Mutations in a minibinder against a bacterial DUF5615 domain-containing protein

Target, a bacterial DUF5615 domain-containing protein or one domain of it: MNFVADESCARPVIQALREAGHDVVAIAEIAKGATDDQVLERALKEKRVLITEDRDFGELIYARGRSSAGVILVRFPSRARRAKSATVIQAVSKLGSRLGDAFTVVEPGRLRISSRP

Starting design, an 85-residue helical minibinder: SYESLKKELREIFREFKKILREYSNEGDLKGYLSVLGQFLFVFELYVEKLLKEGDVEKVREVVKEIIEELIDFFKEFIEDLRRRQ

Here is the predicted structure of the unmutated complex.
Amino acid sequence: MNFVADESCARPVIQALREAGHDVVAIAEIAKGATDDQVLERALKEKRVLITEDRDFGELIYARGRSSAGVILVRFPSRARRAKSATVIQAVSKLGSRLGDAFTVVEPGRLRISSRP
Amino acid sequence: SYESLKKELREIFREFKKILREYSNEGDLKGYLSVLGQFLFVFELYVEKLLKEGDVEKVREVVKEIIEELIDFFKEFIEDLRRRQ
């Protein structure tokens, strides 16, 4: 699948997705300092699922009512780096193309899916 | 490699145990079971990876070790619940 990770997304999550064969654009690598709007516009234009750990960014998308190509908000303890990346990979494997039409929250013990951005 | 995947799984398990202990300390049974279930799905994913790199006997050994550690961890959880009574 095709993803874009904002600057808040932990590097181990990006690496794990790439190792699983996904195409991940990391904003920290190509457009450091990009605004939230610029990141979202890229995600829509390139039809990429957005991955972020910034809950304010996720709320911004919902509050604006803007269409998206899908969003994954990762809410795991920062110190649980390996559990976080493994859980994201498992969630991507389980949900597949449903991610492209959903706002998905990945957190300890819970995977919440909303079909409306 | 098999040994690298085994090491990754052990580290993932260690991190999940810390999260489980937080729920145990709060006496949150539903949260504890939910996090355990989440780990078991990740565990299944890693068993599939390990089977690609190693043989069934090696994978069976890793599964046994983790299950035995989970049993010990459950015993701690049960004791924590009883202390809150």
């Amino acid at each position: 699948m095709n993803f874009v990770a904002d600057e808040s997304c932990a590097r181990p999550v990006i690496q794990a997705l790439r190792e699983a064969g996904h195409d991940v654009v990391a904003i920290a690598e190509i457009a450091k300092g990009a605004t939230d709007d610029q990141v979202l516009e890229r995600a829509l234009k390139e039809k990429r699922v957005l991955i972020t750990e910034d809950r304010d960014f996720g709320e911004l998308i919902y509050a604006r009512g803007r269409s998206s190509a899908g969003v994954i908000l990762v809410r795991f303890p920062s110190r649980a780096r390996r559990a976080k990346s493994a859980t994201v990979i498992q969630a991507v494997s389980k949900l597949g193309s449903r991610l492209g039409d959903a706002f998905t929250v990945v957190e300890p013990g819970r995977l919440r899916i909303s079909s409306r951005p | 490699s098999y040994e690298s995947l085994k090491k990754e799984l052990r580290e993932i398990f260690r991190e999940f145990k810390k999260i489980l202990r937080e729920y145990s300390n709060e006496g949150d049974l539903k949260g504890y079971l939910s996090v355990l279930g989440q780990f078991l799905f990740v565990f299944e994913l890693y068993v599939e990876k390990l089977l690609k790199e190693g043989d069934v006997e090696k994978v069976r050994e890793v599964v046994k070790e983790i299950i035995e550690e989970l049993i010990d961890f459950f015993k701690e959880f049960i004791e924590d619940l009883r202390r809150r009574q």

The site combines a helical stretch of the target, from R81 to K94, with the loop leading into it and a turn at P108 and G109 between two strands. Small side chains (A83, A86, T87) lie in the middle of the stretch, with basic ones toward either end (R79, R82, K94). The structures and outcomes here are all computed, and no binding was measured.

Binder helix 1 covers the start of the target helix, where binder E15 hydrogen-bonds to the backbone of target R81, R82 and A83. Binder E22 forms a salt bridge with target R79. On binder helix 2, S34, V35 and Q38 face the turn, while F41, V42 and L45 lie along the target helix.

Mutant 1. E15Y/Q38Y is predicted to bind far worse than the starting design. Both original side chains hydrogen-bond to the target backbone, E15 at the start of the helix and Q38 at target E107 and G109. With tyrosines in their place, the binder has no reliable position on the target. The bulky rings probably cannot reproduce those bonds, though either mutation could account for the loss.

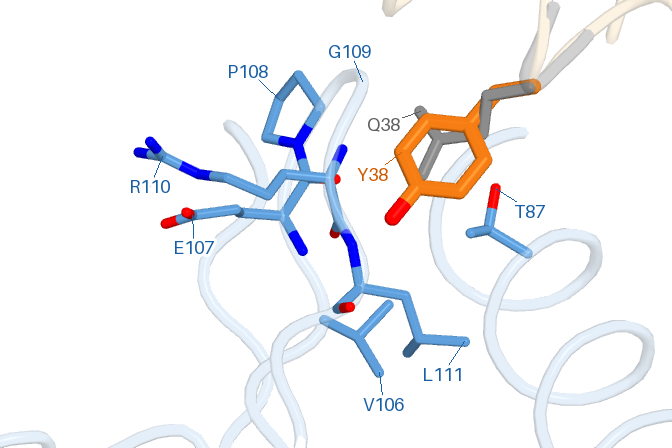
Binder Q38Y beside target T87 and V106 to L111, with the old side chain in gray, the new one in orange and target residues in blue. Each close-up shows one of several predicted models, with close polar atoms joined by dashes; the description keeps to bonds found in a majority of the models.

Mutant 2. With E11W/I12F, predicted binding is much worse. In the starting design both binder residues rest against target R82, and I12 also meets target A86. The mutant cannot be placed with confidence. Two large aromatics may crowd the target helix, and the tryptophan also removes a negative charge beside an arginine.

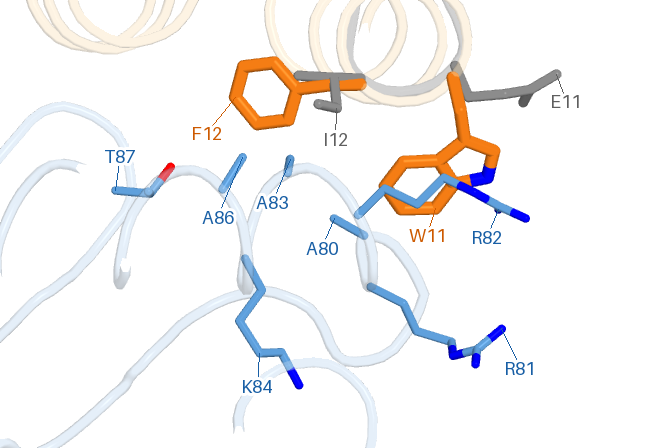
Binder E11W/I12F near target R82, A83 and A86.

Mutant 3. Q38M is predicted to bind better and becomes the running best. Methionine gives up the glutamine's backbone hydrogen bonds but keeps its packing against target F76, T87, P108 and G109, extending it to E107 and R110. Binder F41 gains contact with target A91 and K94 and a backbone hydrogen bond to target Q90, while binder I19 leaves target F76. A flexible nonpolar chain seems to be worth more here than the bonds it replaces.

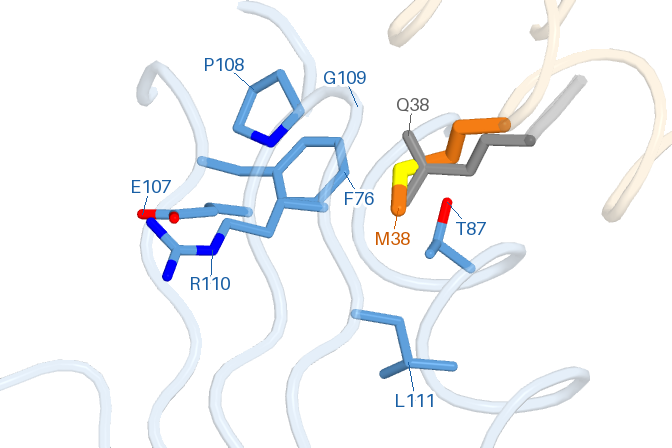
Binder Q38M among target F76, T87 and E107 to L111.

Mutant 4. M38I/L45K makes predicted binding far worse. The running best sets M38 between target T87 and the turn, and L45 against target Q90, whereas the mutant has no dependable bound arrangement. Isoleucine is shorter than methionine and branches near the backbone, so it may fit poorly. The lysine also adds positive charge toward target K94, and the two effects cannot be separated.

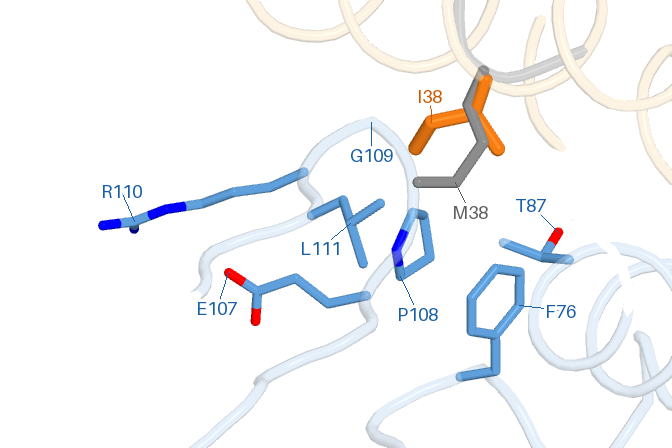
Binder M38I with target F76, T87, P108 and G109.

Mutant 5. E15D/M38L is predicted to bind much worse. Both mutations are conservative, yet the placement of the binder becomes uncertain. Aspartate shortens the side chain that reaches the backbone of target R81 to A83, and leucine puts a fork in the one lying along the turn. Reach or shape may matter at either position.

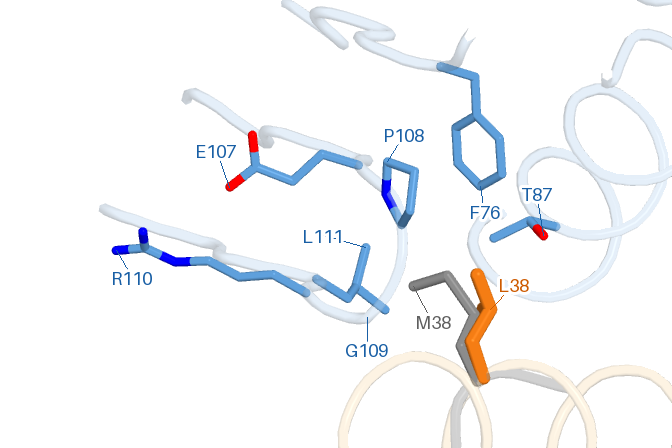
Binder M38L facing target T87 and E107 to L111.

Mutant 6. For L45G/I71L the prediction is better binding, and both mutations are carried forward. Glycine only grazes target Q90, where leucine was packed, and position 71 on binder helix 3 has no lasting target contact with either side chain. Binder E48 gains a salt bridge to target K94, binder I19 meets target P108, and binder M38 trades target F76 and E107 for L111. Removing the side chain at 45 may let helix 2 settle differently, but I71L could also contribute from within the binder.

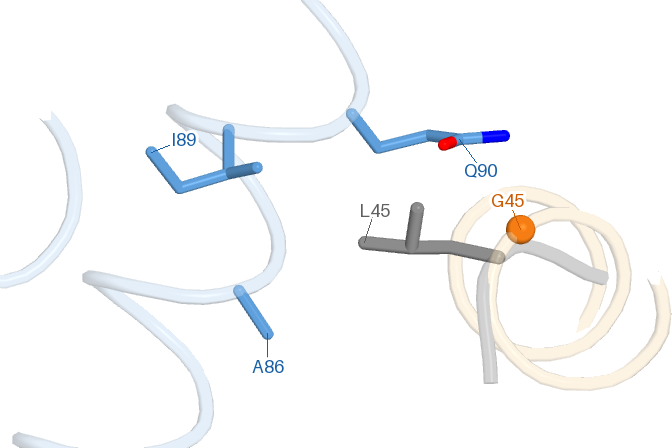
Binder L45G opposite target A86, I89 and Q90.

Mutant 7. M38Y is predicted to bind far worse. Methionine contacts target T87 and the run from P108 to L111, and with tyrosine no convincing complex forms. As a single mutation, this ties the loss to position 38. The likely reason is that a rigid, wide ring does not fit a space that accepts the slender chains of glutamine and methionine.

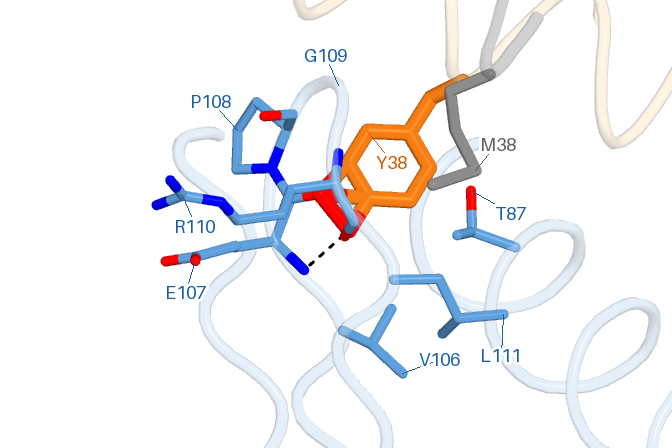
Binder M38Y alongside target T87 and V106 to L111.

Mutant 8. Predicted binding is much worse with E11Y/G45Q. In the running best, binder E11 forms a salt bridge with target R82, and G45 hardly reaches target Q90. Tyrosine cannot keep that charge pair, and glutamine restores bulk where helix 2 may now need clearance. Both explanations are tentative, since the mutant's contacts are too uncertain to read.

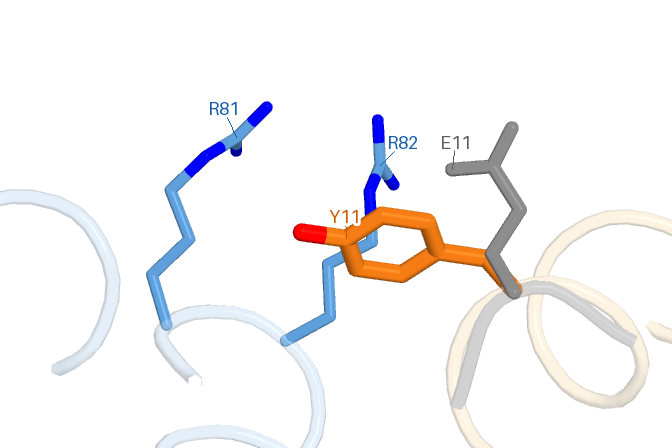
Binder E11Y next to target R81 and R82.

Mutant 9. E15D leaves predicted binding about the same, and the running best keeps glutamate. Aspartate preserves the hydrogen bonds to the backbone of target R81, R82 and A83 and adds packing against A83, while binder I19 picks up target A80. Either carboxylate suits the start of a helix, where backbone NH groups lack partners. This points to M38L as the likelier problem in mutant 5, although the background has changed since.

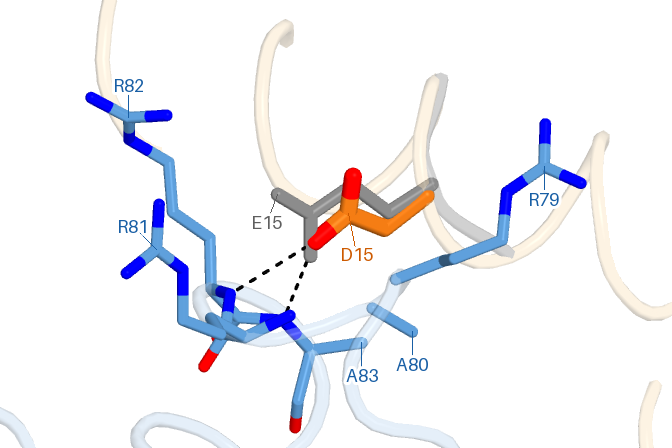
Binder E15D at the target segment from R79 to A83.

Mutant 10. F41Y/V42I is predicted to bind far worse. Binder F41 lies against target Q90, A91, K94 and L111, and V42 against target A86 and T87. The mutations add only a hydroxyl and a methyl group, but leave no well-defined binding mode. This patch may be too closely packed for extra atoms, or the hydroxyl may be buried without a partner.

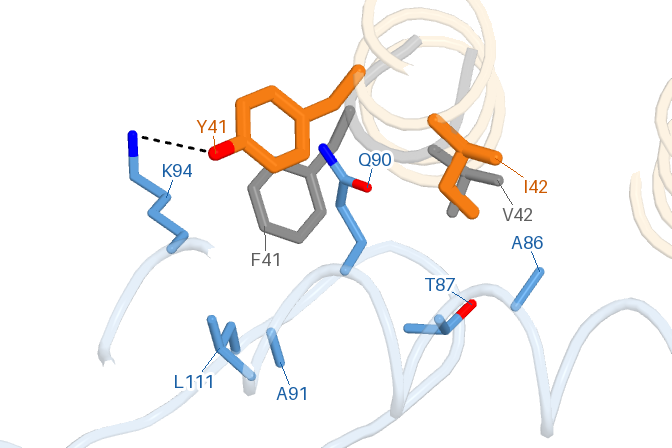
Binder F41Y/V42I with target A86, T87, Q90, A91, K94 and L111.

Mutant 11. M38V/V42L gives much worse predicted binding. The original side chains both touch target T87, with M38 continuing to the turn and V42 covering target A86. Where the mutant sits is unresolved. Valine is probably too short to span the methionine's contacts, and leucine may be too large against the target helix, but neither is tested alone.

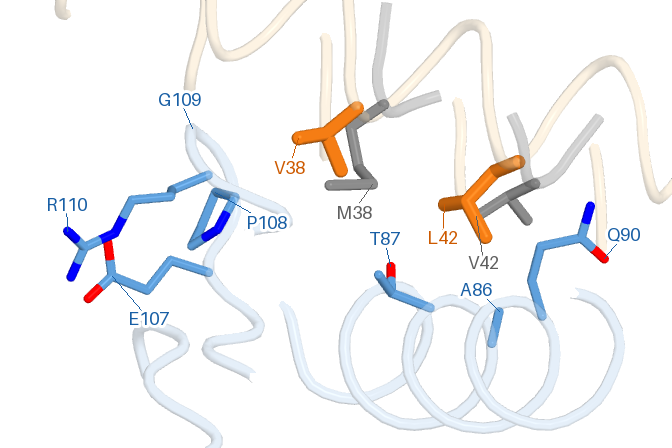
Binder M38V/V42L near target A86, T87, P108 and G109.

Mutant 12. V42N is predicted to bind far worse. Asparagine still touches target A86 and replaces the valine's packing against target T87 with hydrogen bonds to its backbone and side chain. Binder I12 also gains contact with target A83. These additions do not explain the decline. Plausibly, the new bonds fail to repay the cost of taking an amide out of water and losing a snug nonpolar contact.

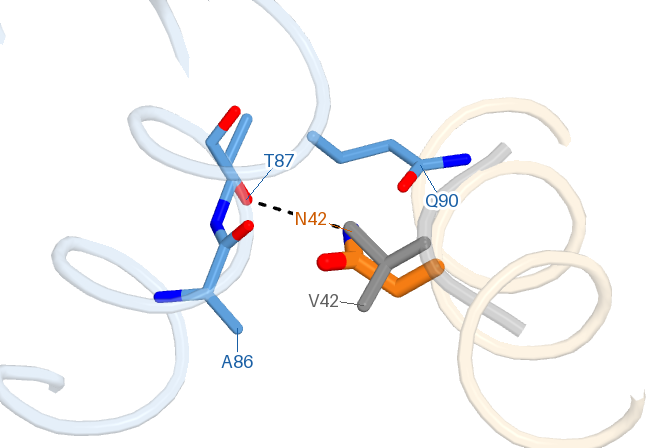
Binder V42N beside target A86, T87 and Q90.

Mutant 13. With I12V/S34E the design is predicted to bind better, and it becomes the running best. Valine keeps the isoleucine's contacts with target R82 and A86, and glutamate touches target G109 as serine did. The new contact is between binder Y46 and target A86. A smaller residue at 12 may allow a closer approach, and another acid may suit this basic site, though E34 shows no salt bridge. The gain belongs to the pair.

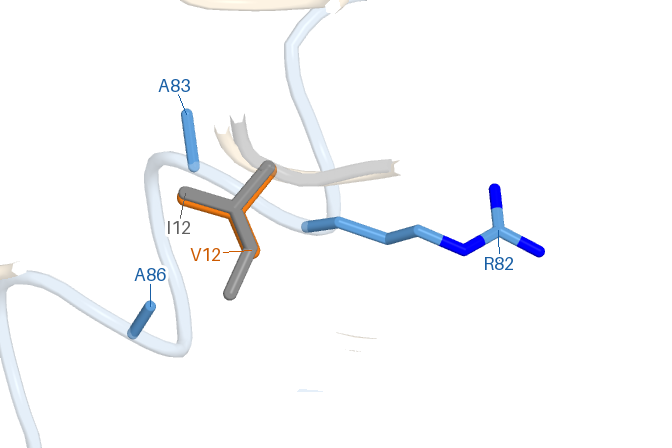
Binder I12V opposite target R82, A83 and A86.

Mutant 14. E15I/F41Q is predicted to bind much worse. Isoleucine cannot supply the glutamate's hydrogen bonds to the target backbone or its salt bridge with target R82. Glutamine replaces the ring against target A91 and L111 with a polar group. No trustworthy placement emerges, which is consistent with weakening either binder helix's hold, or both.

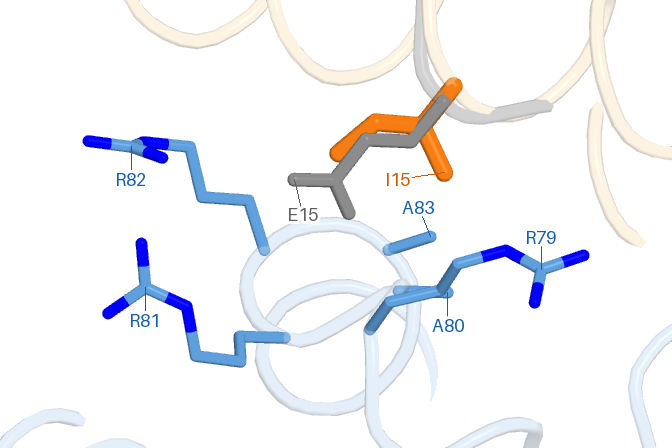
Binder E15I with target R79, A80, R81, R82 and A83.

Mutant 15. E44G makes little difference to predicted binding and is not kept. Binder E44 forms a salt bridge with target K94, whereas glycine merely brushes target Q90. That bridge appears dispensable, perhaps because binder E48 pairs with the same lysine.

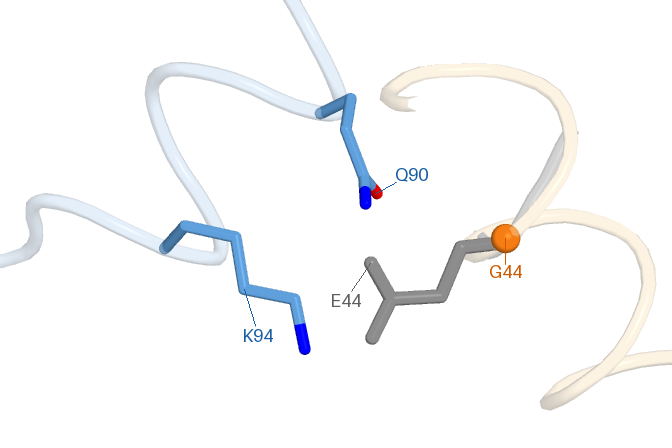
Binder E44G near target Q90 and K94.

Mutant 16. For E15G/E44R, predicted binding is far worse. Glycine removes the carboxylate that caps the target helix, and arginine turns a partner of target K94 into a like charge. The binder no longer docks in a credible way. Mutant 15 suggests that simply losing E44 is tolerable, which leaves the missing cap, the added arginine or a helix loosened by glycine as possible causes.

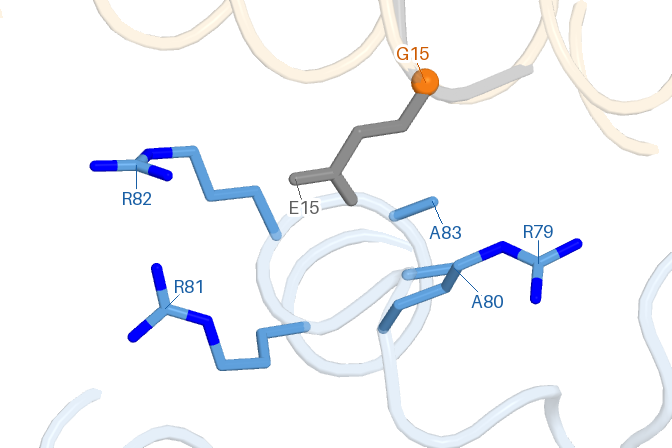
Binder E15G beside target R79 to A83.

Mutant 17. R14D/V35L is predicted to bind much worse. Neither residue at binder position 14 holds a consistent target contact, and leucine at 35 touches target P108 and G109 as valine did. However, binder I19 loses target P108, and binder M38 moves from target L111 back to F76 and E107, undoing part of the shift in mutant 6. The larger leucine may displace the binder from the turn, or aspartate may destabilize helix 1.

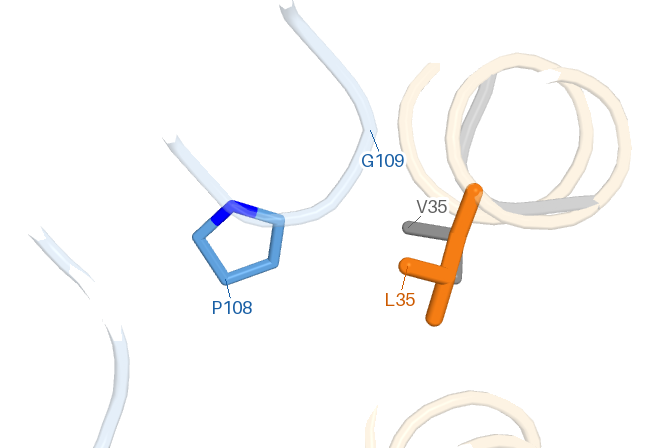
Binder V35L facing target P108 and G109.

Mutant 18. G45T makes predicted binding far worse. Threonine hydrogen-bonds to target Q90, which glycine scarcely contacts, but binder Y46 loses target A86 and binder E48 loses its salt bridge with target K94. That bridge is also absent with the original leucine at 45, so a side chain here probably holds this part of helix 2 away from its preferred position.

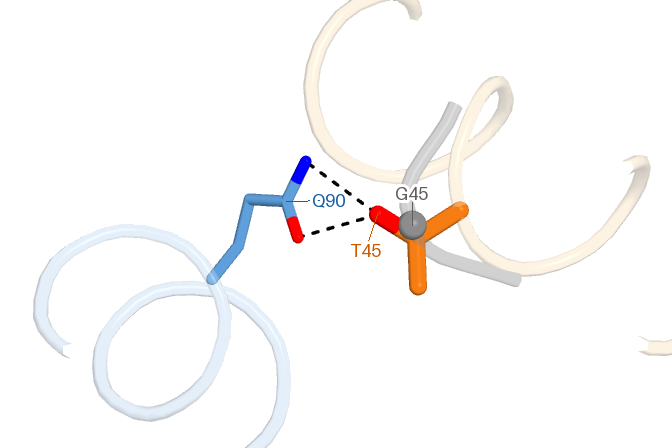
Binder G45T next to target Q90.

The best design overall is mutant 13, which carries I12V/S34E/Q38M/L45G/I71L. It is predicted to bind far better than the starting design, and its interface is modelled with confidence.

Final design: SYESLKKELREVFREFKKILREYSNEGDLKGYLEVLGMFLFVFEGYVEKLLKEGDVEKVREVVKEIIEELLDFFKEFIEDLRRRQ

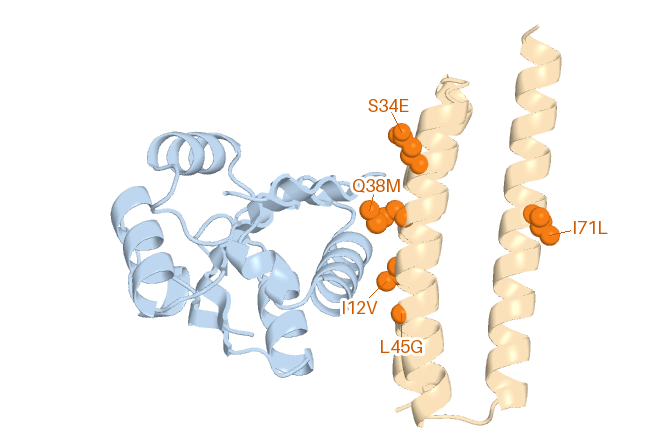
The final complex, with the target in pale blue, the binder in pale orange and the side chains that differ from the start as orange spheres.

The predictions favor a binder that caps the target helix with an acid and lays closely fitted nonpolar side chains between that helix and the turn. At binder position 15, glutamate and aspartate serve about equally against the backbone of target R81 to A83. Methionine is the best residue tried at 38, reaching from target T87 to the turn and L111. Phenylalanine at 41 and valine at 42 complete the central patch, and every mutant that alters either is predicted to bind far worse, though 41 is only changed in pairs.

Around this center, the favored design has small residues, with valine at 12 and 35 and glycine at 45. Binder F16, I19 and Y46 add packing against target A83, P108 and A86, respectively, and binder E34 sits at target G109. Acids meet the basic edges, binder E22 at target R79 and binder E44 and E48 at target K94, although E44 can be spared.

The clearest things to avoid are tyrosine at 38, asparagine at 42 and threonine at 45, each of which sharply lowers predicted binding by itself. Paired mutations also caution against branched residues at 38, aromatics at 11 and 12, loss of the acid at 15, and positive charges near target K94. Along binder helix 2, the predictions favor close fit over added hydrogen bonds.